# Designing a minibinder against SoxS

The target is the superoxide response transcriptional regulator SoxS, from Enterobacterales.

Target sequence: MSHQQIVQTLIEWIDEHIDQPLNIDVVARKSGYSKWYLQRMFRQVMHQTLGDYIRQRRLSMAAVELRTTQRPIFDIAMDLGYVSQQTFSRVFRREFDRTPSDYRHQISA

Starting binder sequence: SLSPEQEAILFKADLHIARKNLRRDGFSEEEVRAMLKEMAVDLGPVAAARFDATLRELDEEEAASQ

The two are predicted to dock like this:
């Protein structure tokens, strides 16, 4: 199986499990690959670390949750594994240029 | 599985992140637009068809946020 095929399979699994605790240790146990080998494959195919990919995917899913649900922002942050809503809000604002609350209430769809 | 509404919002969020990454890497706005279009085409026909409207939304939001 090529590195591209392996990474594609991992991406699909990550997307299916993005709402659960995920880090490189979890992905390594699931896949049976060493953490080093996973990072090498991921950098080769995706041009970013596995950790960066997971973080960006979670922020994108948070954007979906903010716009399509009324779940408290605190609960969204905790489900994504942030230690506090403050930390989540800072990271989200850095990525999307507005707070989670502002993003939720944007008029443009 | 995501609803069509959820997929549209996800696409917009992913496009926003990709645009920001490309700008940080020093590409011109013209280059950024072309590269984002290629990404959308690679994702498939639904994403490709949605691209112009989605990018316009992002542009409008950016202009409104000054």
């Amino acid at each position: 199986m090529s590195h591209q095929q392996i990474v594609q399979t991992l991406i699909e699994w990550i997307d299916e499990h993005i709402d659960q605790p995920l880090n490189i240790d979890v992905v390594a146990r699931k896949s049976g690959y060493s953490k080093w080998y996973l990072q090498r494959m991921f950098r080769q195919v995706m041009h970013q670390t596995l950790g960066d990919y997971i973080r960006q995917r979670r922020l994108s899913m948070a954007a979906v949750e903010l716009r399509t649900t009324q779940r408290p922002i605190f609960d969204i942050a905790m489900d994504l594994g942030y230690v506090s809503q403050q930390t989540f809000s800072r990271v989200f604002r850095r990525e999307f240029d507005r707070t989670p609350s502002d993003y939720r209430h944007q008029i443009s769809a | 599985s995501l609803s069509p509404e959820q997929e549209a919002i996800l696409f917009k969020a992913d496009l926003h992140i990709a645009r920001k990454n490309l700008r940080r890497d020093g590409f011109s706005e013209e280059e950024v637009r072309a590269m984002l279009k290629e990404m959308a085409v690679d994702l498939g026909p639904v994403a490709a068809a949605r691209f112009d409207a989605t990018l316009r939304e992002l542009d409008e939001e950016e202009a409104a946020s000054q």

All structures and effects on binding described here are computed predictions, not laboratory measurements.

## Round 1: L2I

Each mutation is made on the parent sequence, the best design so far. At the start, that design has no reliable placement on the target, so the contacts of its loop residue L2 are unknown. Is it a worse binder after L2I?

Yes, it is predicted to bind worse, and L2 stays. Isoleucine branches closer to the backbone, but the complex remains too uncertain to show why that might matter.

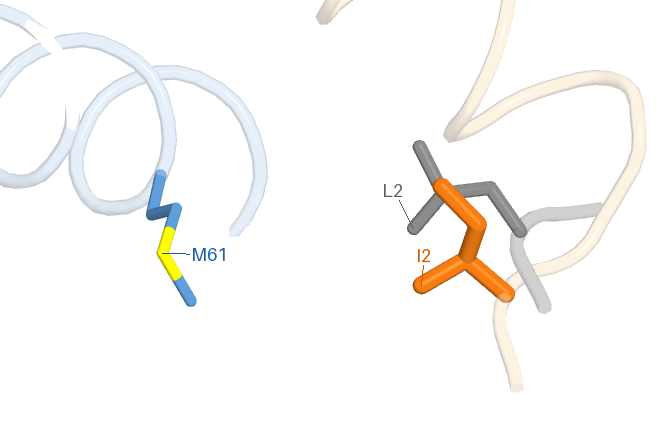
L2I beside target M61, with the old side chain in gray, the new one in orange and the target residue in blue. Dashes in these pictures mark polar contacts in a single prediction; the description keeps to bonds found in a majority of the models.

## Round 2: A13Q

Binder A13 lies in helix 1, with no known partners. Is binding lower or higher after A13Q?

Lower, by prediction, so alanine stays. Glutamine adds length and polarity, but the binder's placement is still unresolved, and no contact explains the loss.

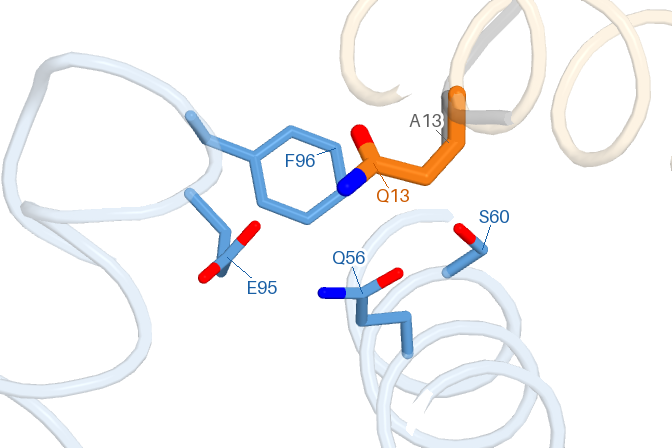
A13Q with target Q56, S60, E95 and F96, the old binder laid onto the new pose.

## Round 3: E5D

E5D keeps a negative charge in binder helix 1 while shortening a side chain whose contacts are unknown. What's the binding verdict?

Unfavorable: predicted binding is weaker, and E5 remains. Neither version docks convincingly enough to reveal a cause.

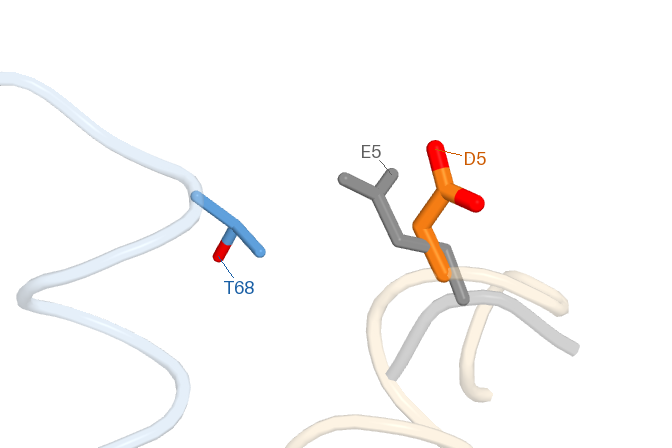
E5D with target T68.

## Round 4: E61R

E61R reverses a charge in binder helix 3, where E61 has no assignable partner. Does the variant retain, exceed or fall short of the parent sequence's binding?

It falls short in the prediction and is dropped. The complex stays uncertain, so no particular charge pairing can be blamed.

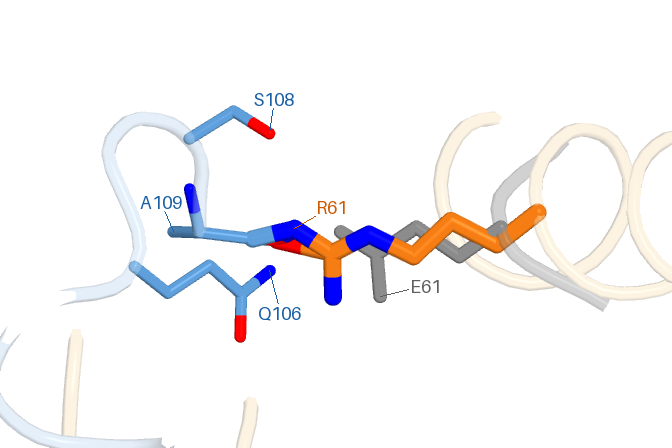
E61R with target Q106, S108 and A109, the old binder laid onto the new pose.

## Round 5: L10M

Binder L10 is a branched, nonpolar residue in helix 1 with undetermined contacts. Following L10M, how does the binder compare with the parent sequence?

It is expected to bind worse, so leucine stays. Methionine is more flexible and may cost more to hold in place, though there is no trustworthy interface to support that guess.

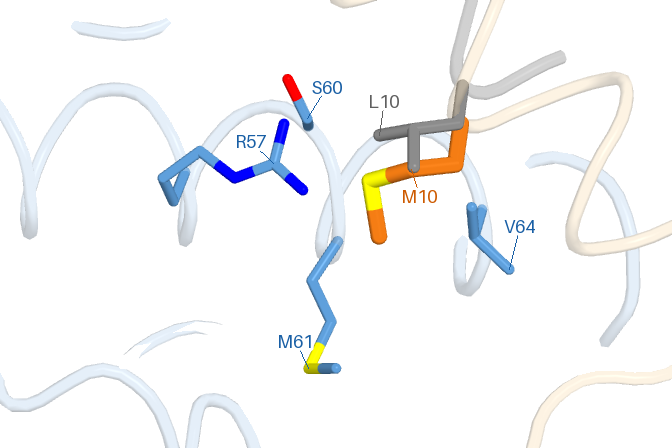
L10M with target R57, S60, M61 and V64.

## Round 6: K20E

This mutation turns a positive charge negative in binder helix 1, where the partners of K20 are unclear. Keep or toss, binding-wise?

Toss; computed binding worsens. The binder still finds no dependable position, leaving the reason open.

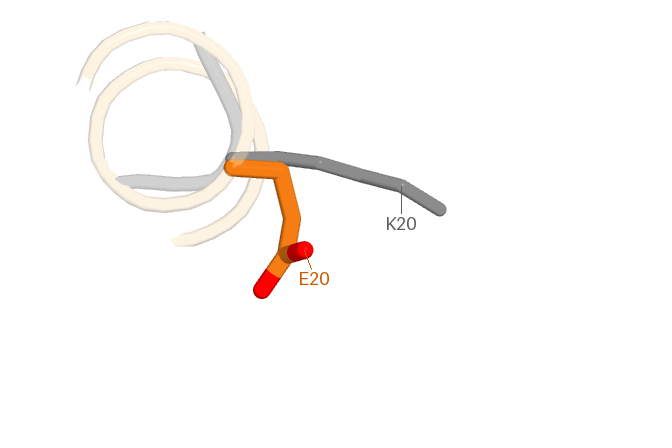
K20E, the old binder laid onto the new pose, with no target residue close enough to draw.

## Round 7: I17S

Binder I17 is a bulky, nonpolar residue in helix 1, with no established contacts. Is the design a worse binder after I17S than the parent sequence is?

Yes, it binds worse in the model, and I17 is retained. Serine may remove useful nonpolar surface, but the docking is too uncertain to confirm this.

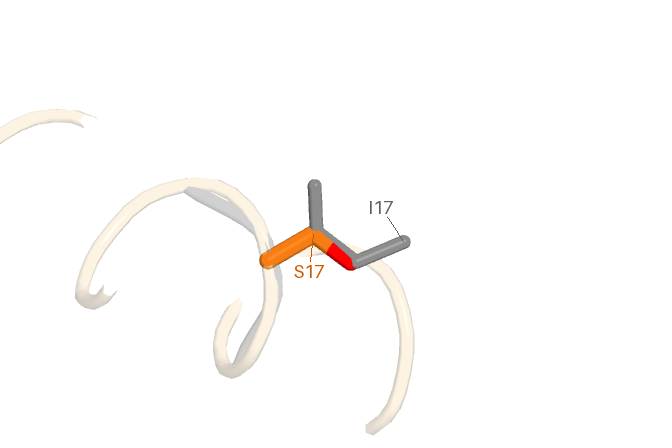
I17S, the old binder laid onto the new pose, with no target residue close enough to draw.

## Round 8: Q6F

Q6F puts an aromatic ring in binder helix 1, replacing an amide whose partners are unknown. Is binding lower or higher afterward?

Predicted binding is lower, so Q6 stays. No reliable interface emerges to explain the difference.

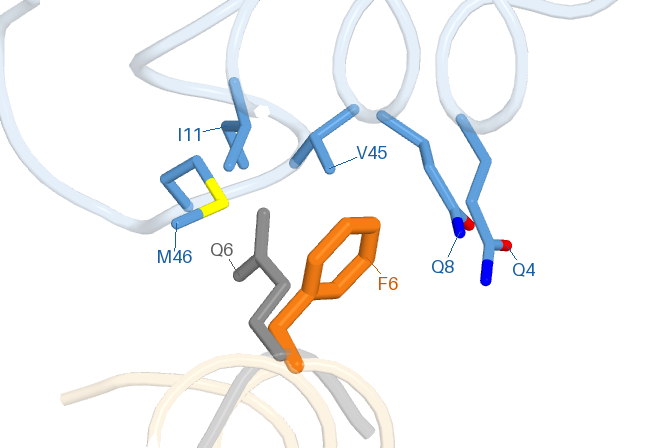
Q6F with target Q4, Q8, I11, V45 and M46, the old binder laid onto the new pose.

## Round 9: L43A

L43A trims a leucine with undetermined contacts in binder helix 2. What's the verdict on binding?

Favorable: predicted binding is stronger, and L43A enters the parent sequence. The binder now takes a credible position on the target, yet A43 makes no lasting contact with it. The benefit may be indirect, perhaps through the way the binder's helices fit together.

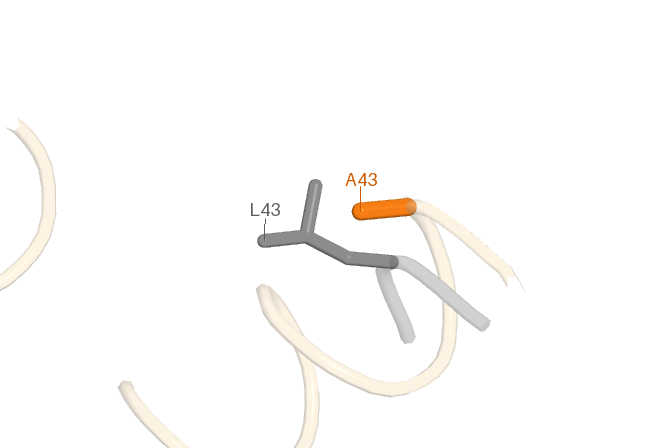
L43A, with no target residue close enough to draw.

## Round 10: I9V

Binder I9, in helix 1, rests against target V64 and R67. Does the I9V variant retain, exceed or fall short of the parent sequence's binding?

It exceeds it in the model and is carried forward. V9 keeps the same partners, while binder E5 gains contact with target T68. The smaller side chain may let this end of the helix settle closer.

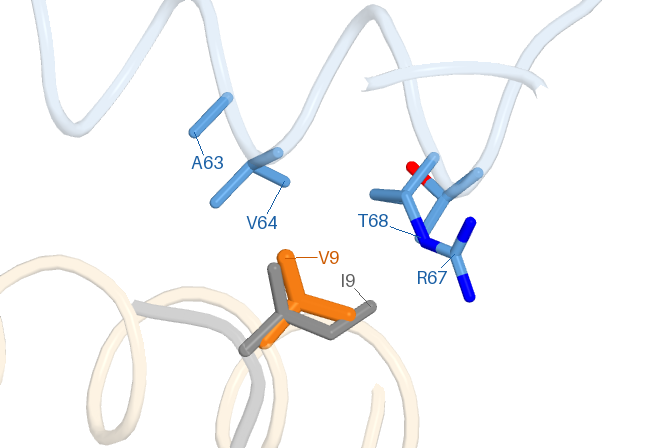
I9V with target A63, V64, R67 and T68.

## Round 11: D25E

Binder D25, in helix 1, has no consistent contact with the target. Following D25E, how does the binder compare with the parent sequence?

It is predicted to bind better, and the mutation is kept. E25 just grazes target H47. Glutamate's extra reach may help, although so light a contact is only a partial explanation.

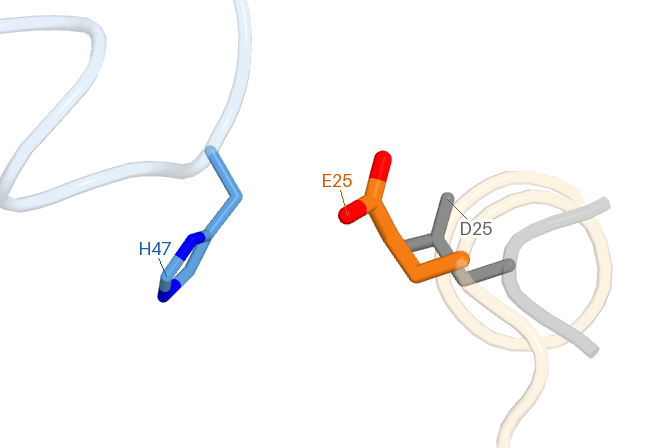
D25E with target H47.

## Round 12: D14T

Binder D14, in helix 1, forms a salt bridge with target R57 and a hydrogen bond to target S60. D14T: keep or toss?

Keep; computed binding improves. T14 trades those interactions for a hydrogen bond to target R57, and binder L10 now meets target M61. A neutral side chain may be cheaper to bury here and allow better packing nearby, outweighing the lost salt bridge.

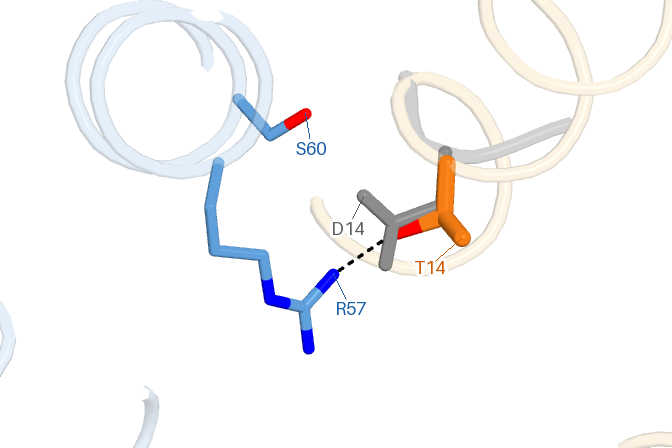
D14T with target R57 and S60.

## Round 13: H16F

Binder H16, in helix 1, hydrogen-bonds to the backbone of target E95 and leans on target F96. Is the design a worse binder after H16F?

No, it is expected to bind better, and H16F joins the parent sequence. F16 gives up the hydrogen bond and lies against target F96 and D97. Its nonpolar ring probably suits the neighboring aromatic surface better than histidine does.

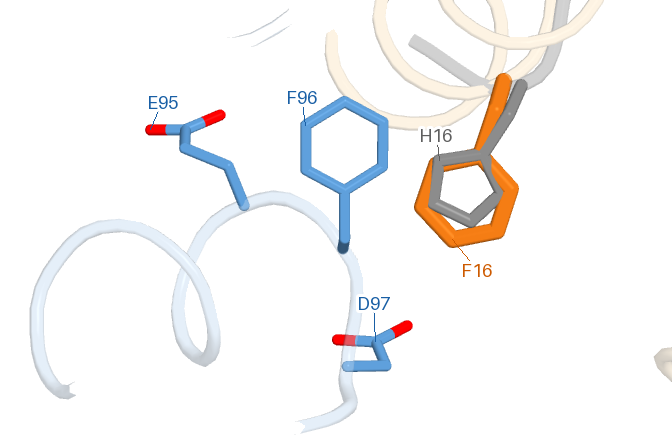
H16F with target E95, F96 and D97.

## Round 14: A13S

In the current parent sequence, A13 of helix 1 nestles against target S60 and F96. Is binding lower or higher after A13S?

Lower in the model, so alanine stays. S13 keeps the same neighbors, but binder F16 loses contact with target D97. Serine and the earlier glutamine both add size and polarity, suggesting that this spot prefers a small nonpolar group.

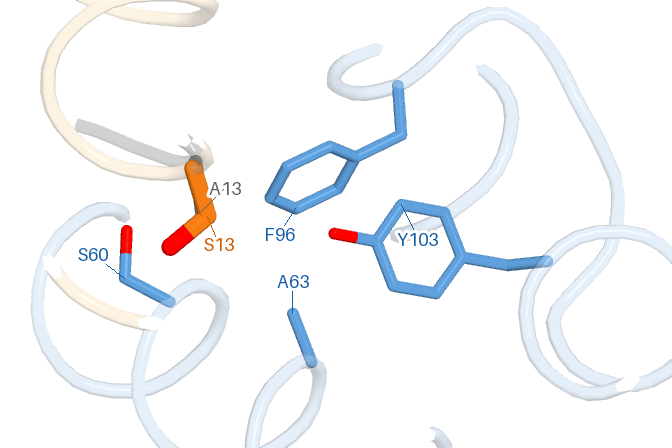
A13S with target S60, A63, F96 and Y103.

## Round 15: I17A

Binder I17, in helix 1, now sits against target Q56 and F96. What's the binding verdict on I17A?

Unfavorable: predicted binding weakens, and I17 stays. A17 touches target Q56 but no longer reaches F96, and binder L10 loses target R57. Binder N21 also shifts its hydrogen bonds from target Q48 and Q56 to the backbone of target M46 and H47. Together with I17S, this suggests that isoleucine's bulk helps seat the helix.

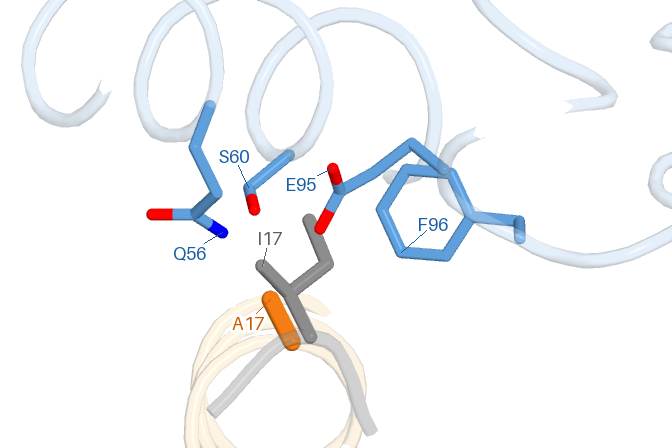
I17A with target Q56, S60, E95 and F96.

## Round 16: L2V

The binder's loop residue L2 lightly brushes target M61. Does the L2V variant retain, exceed or fall short of the parent sequence's binding?

It is predicted to fall short, so leucine remains. V2 has no persistent target contact, and binder L10 also loses target M61. Valine and the earlier isoleucine both branch next to the backbone, so leucine's shape may matter more than nonpolar character alone.

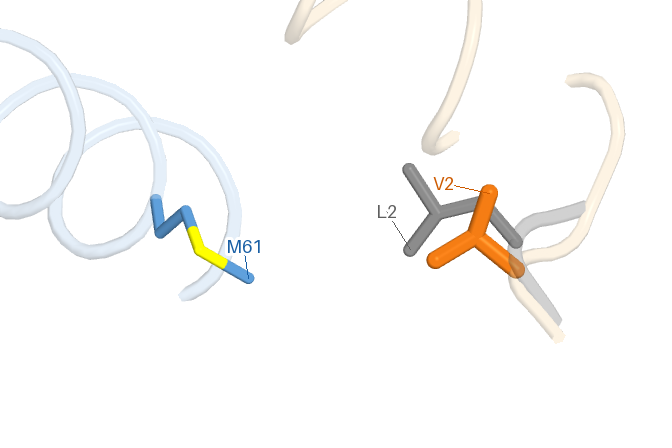
L2V with target M61.

## The final design: I9V+D14T+H16F+D25E+L43A

The best design is the parent sequence established in round 13. It is predicted to bind far better than the starting design, with a confidently modelled interface.

Final binder sequence: SLSPEQEAVLFKATLFIARKNLRREGFSEEEVRAMLKEMAVDAGPVAAARFDATLRELDEEEAASQ

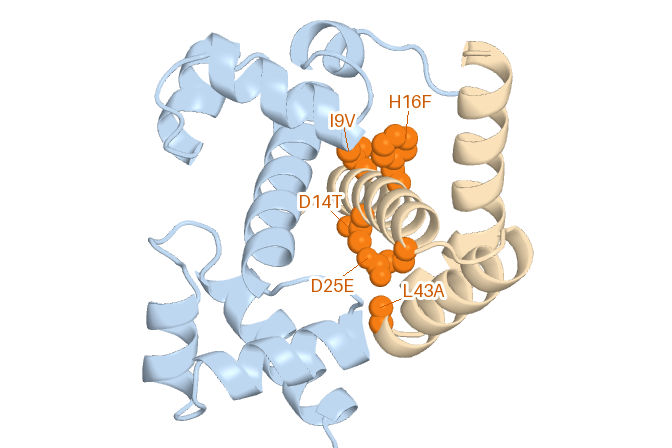
The whole final complex, with the target in pale blue, the binder in pale orange and the side chains that differ from the start as orange spheres.

## What SoxS wants from a binder

The predictions favor an interface carried by a largely nonpolar face of binder helix 1. At one end, binder Q6 meets target V64 and T68, and a compact V9 meets target V64 and R67. Binder L10 lies across target R57, S60, M61 and V64. Around target F96, the binder does best with a small A13, an aromatic F16 and a bulky I17.

Polar side chains border this face. Neutral binder T14 hydrogen-bonds to target R57, and binder N21 to target Q48 and Q56. Binder K20 forms a salt bridge with target D97 and hydrogen-bonds to the backbone of target R94 and E95. Farther along, binder L22, E25, F27 and M35 gather around target H47, while binder D42 hydrogen-bonds to target Q4. Of this last group, only position 25 is tested, and the longer acid is favored.

The predictions also favor alanine over leucine at binder position 43, despite its lack of steady target contact. They advise against adding polar bulk at binder position 13, shrinking 17, reversing the charge at 20 or branching next to the backbone at 2. E5D, Q6F, L10M and E61R are disfavored too, though these, like K20E, are tried only while the binder's placement is uncertain.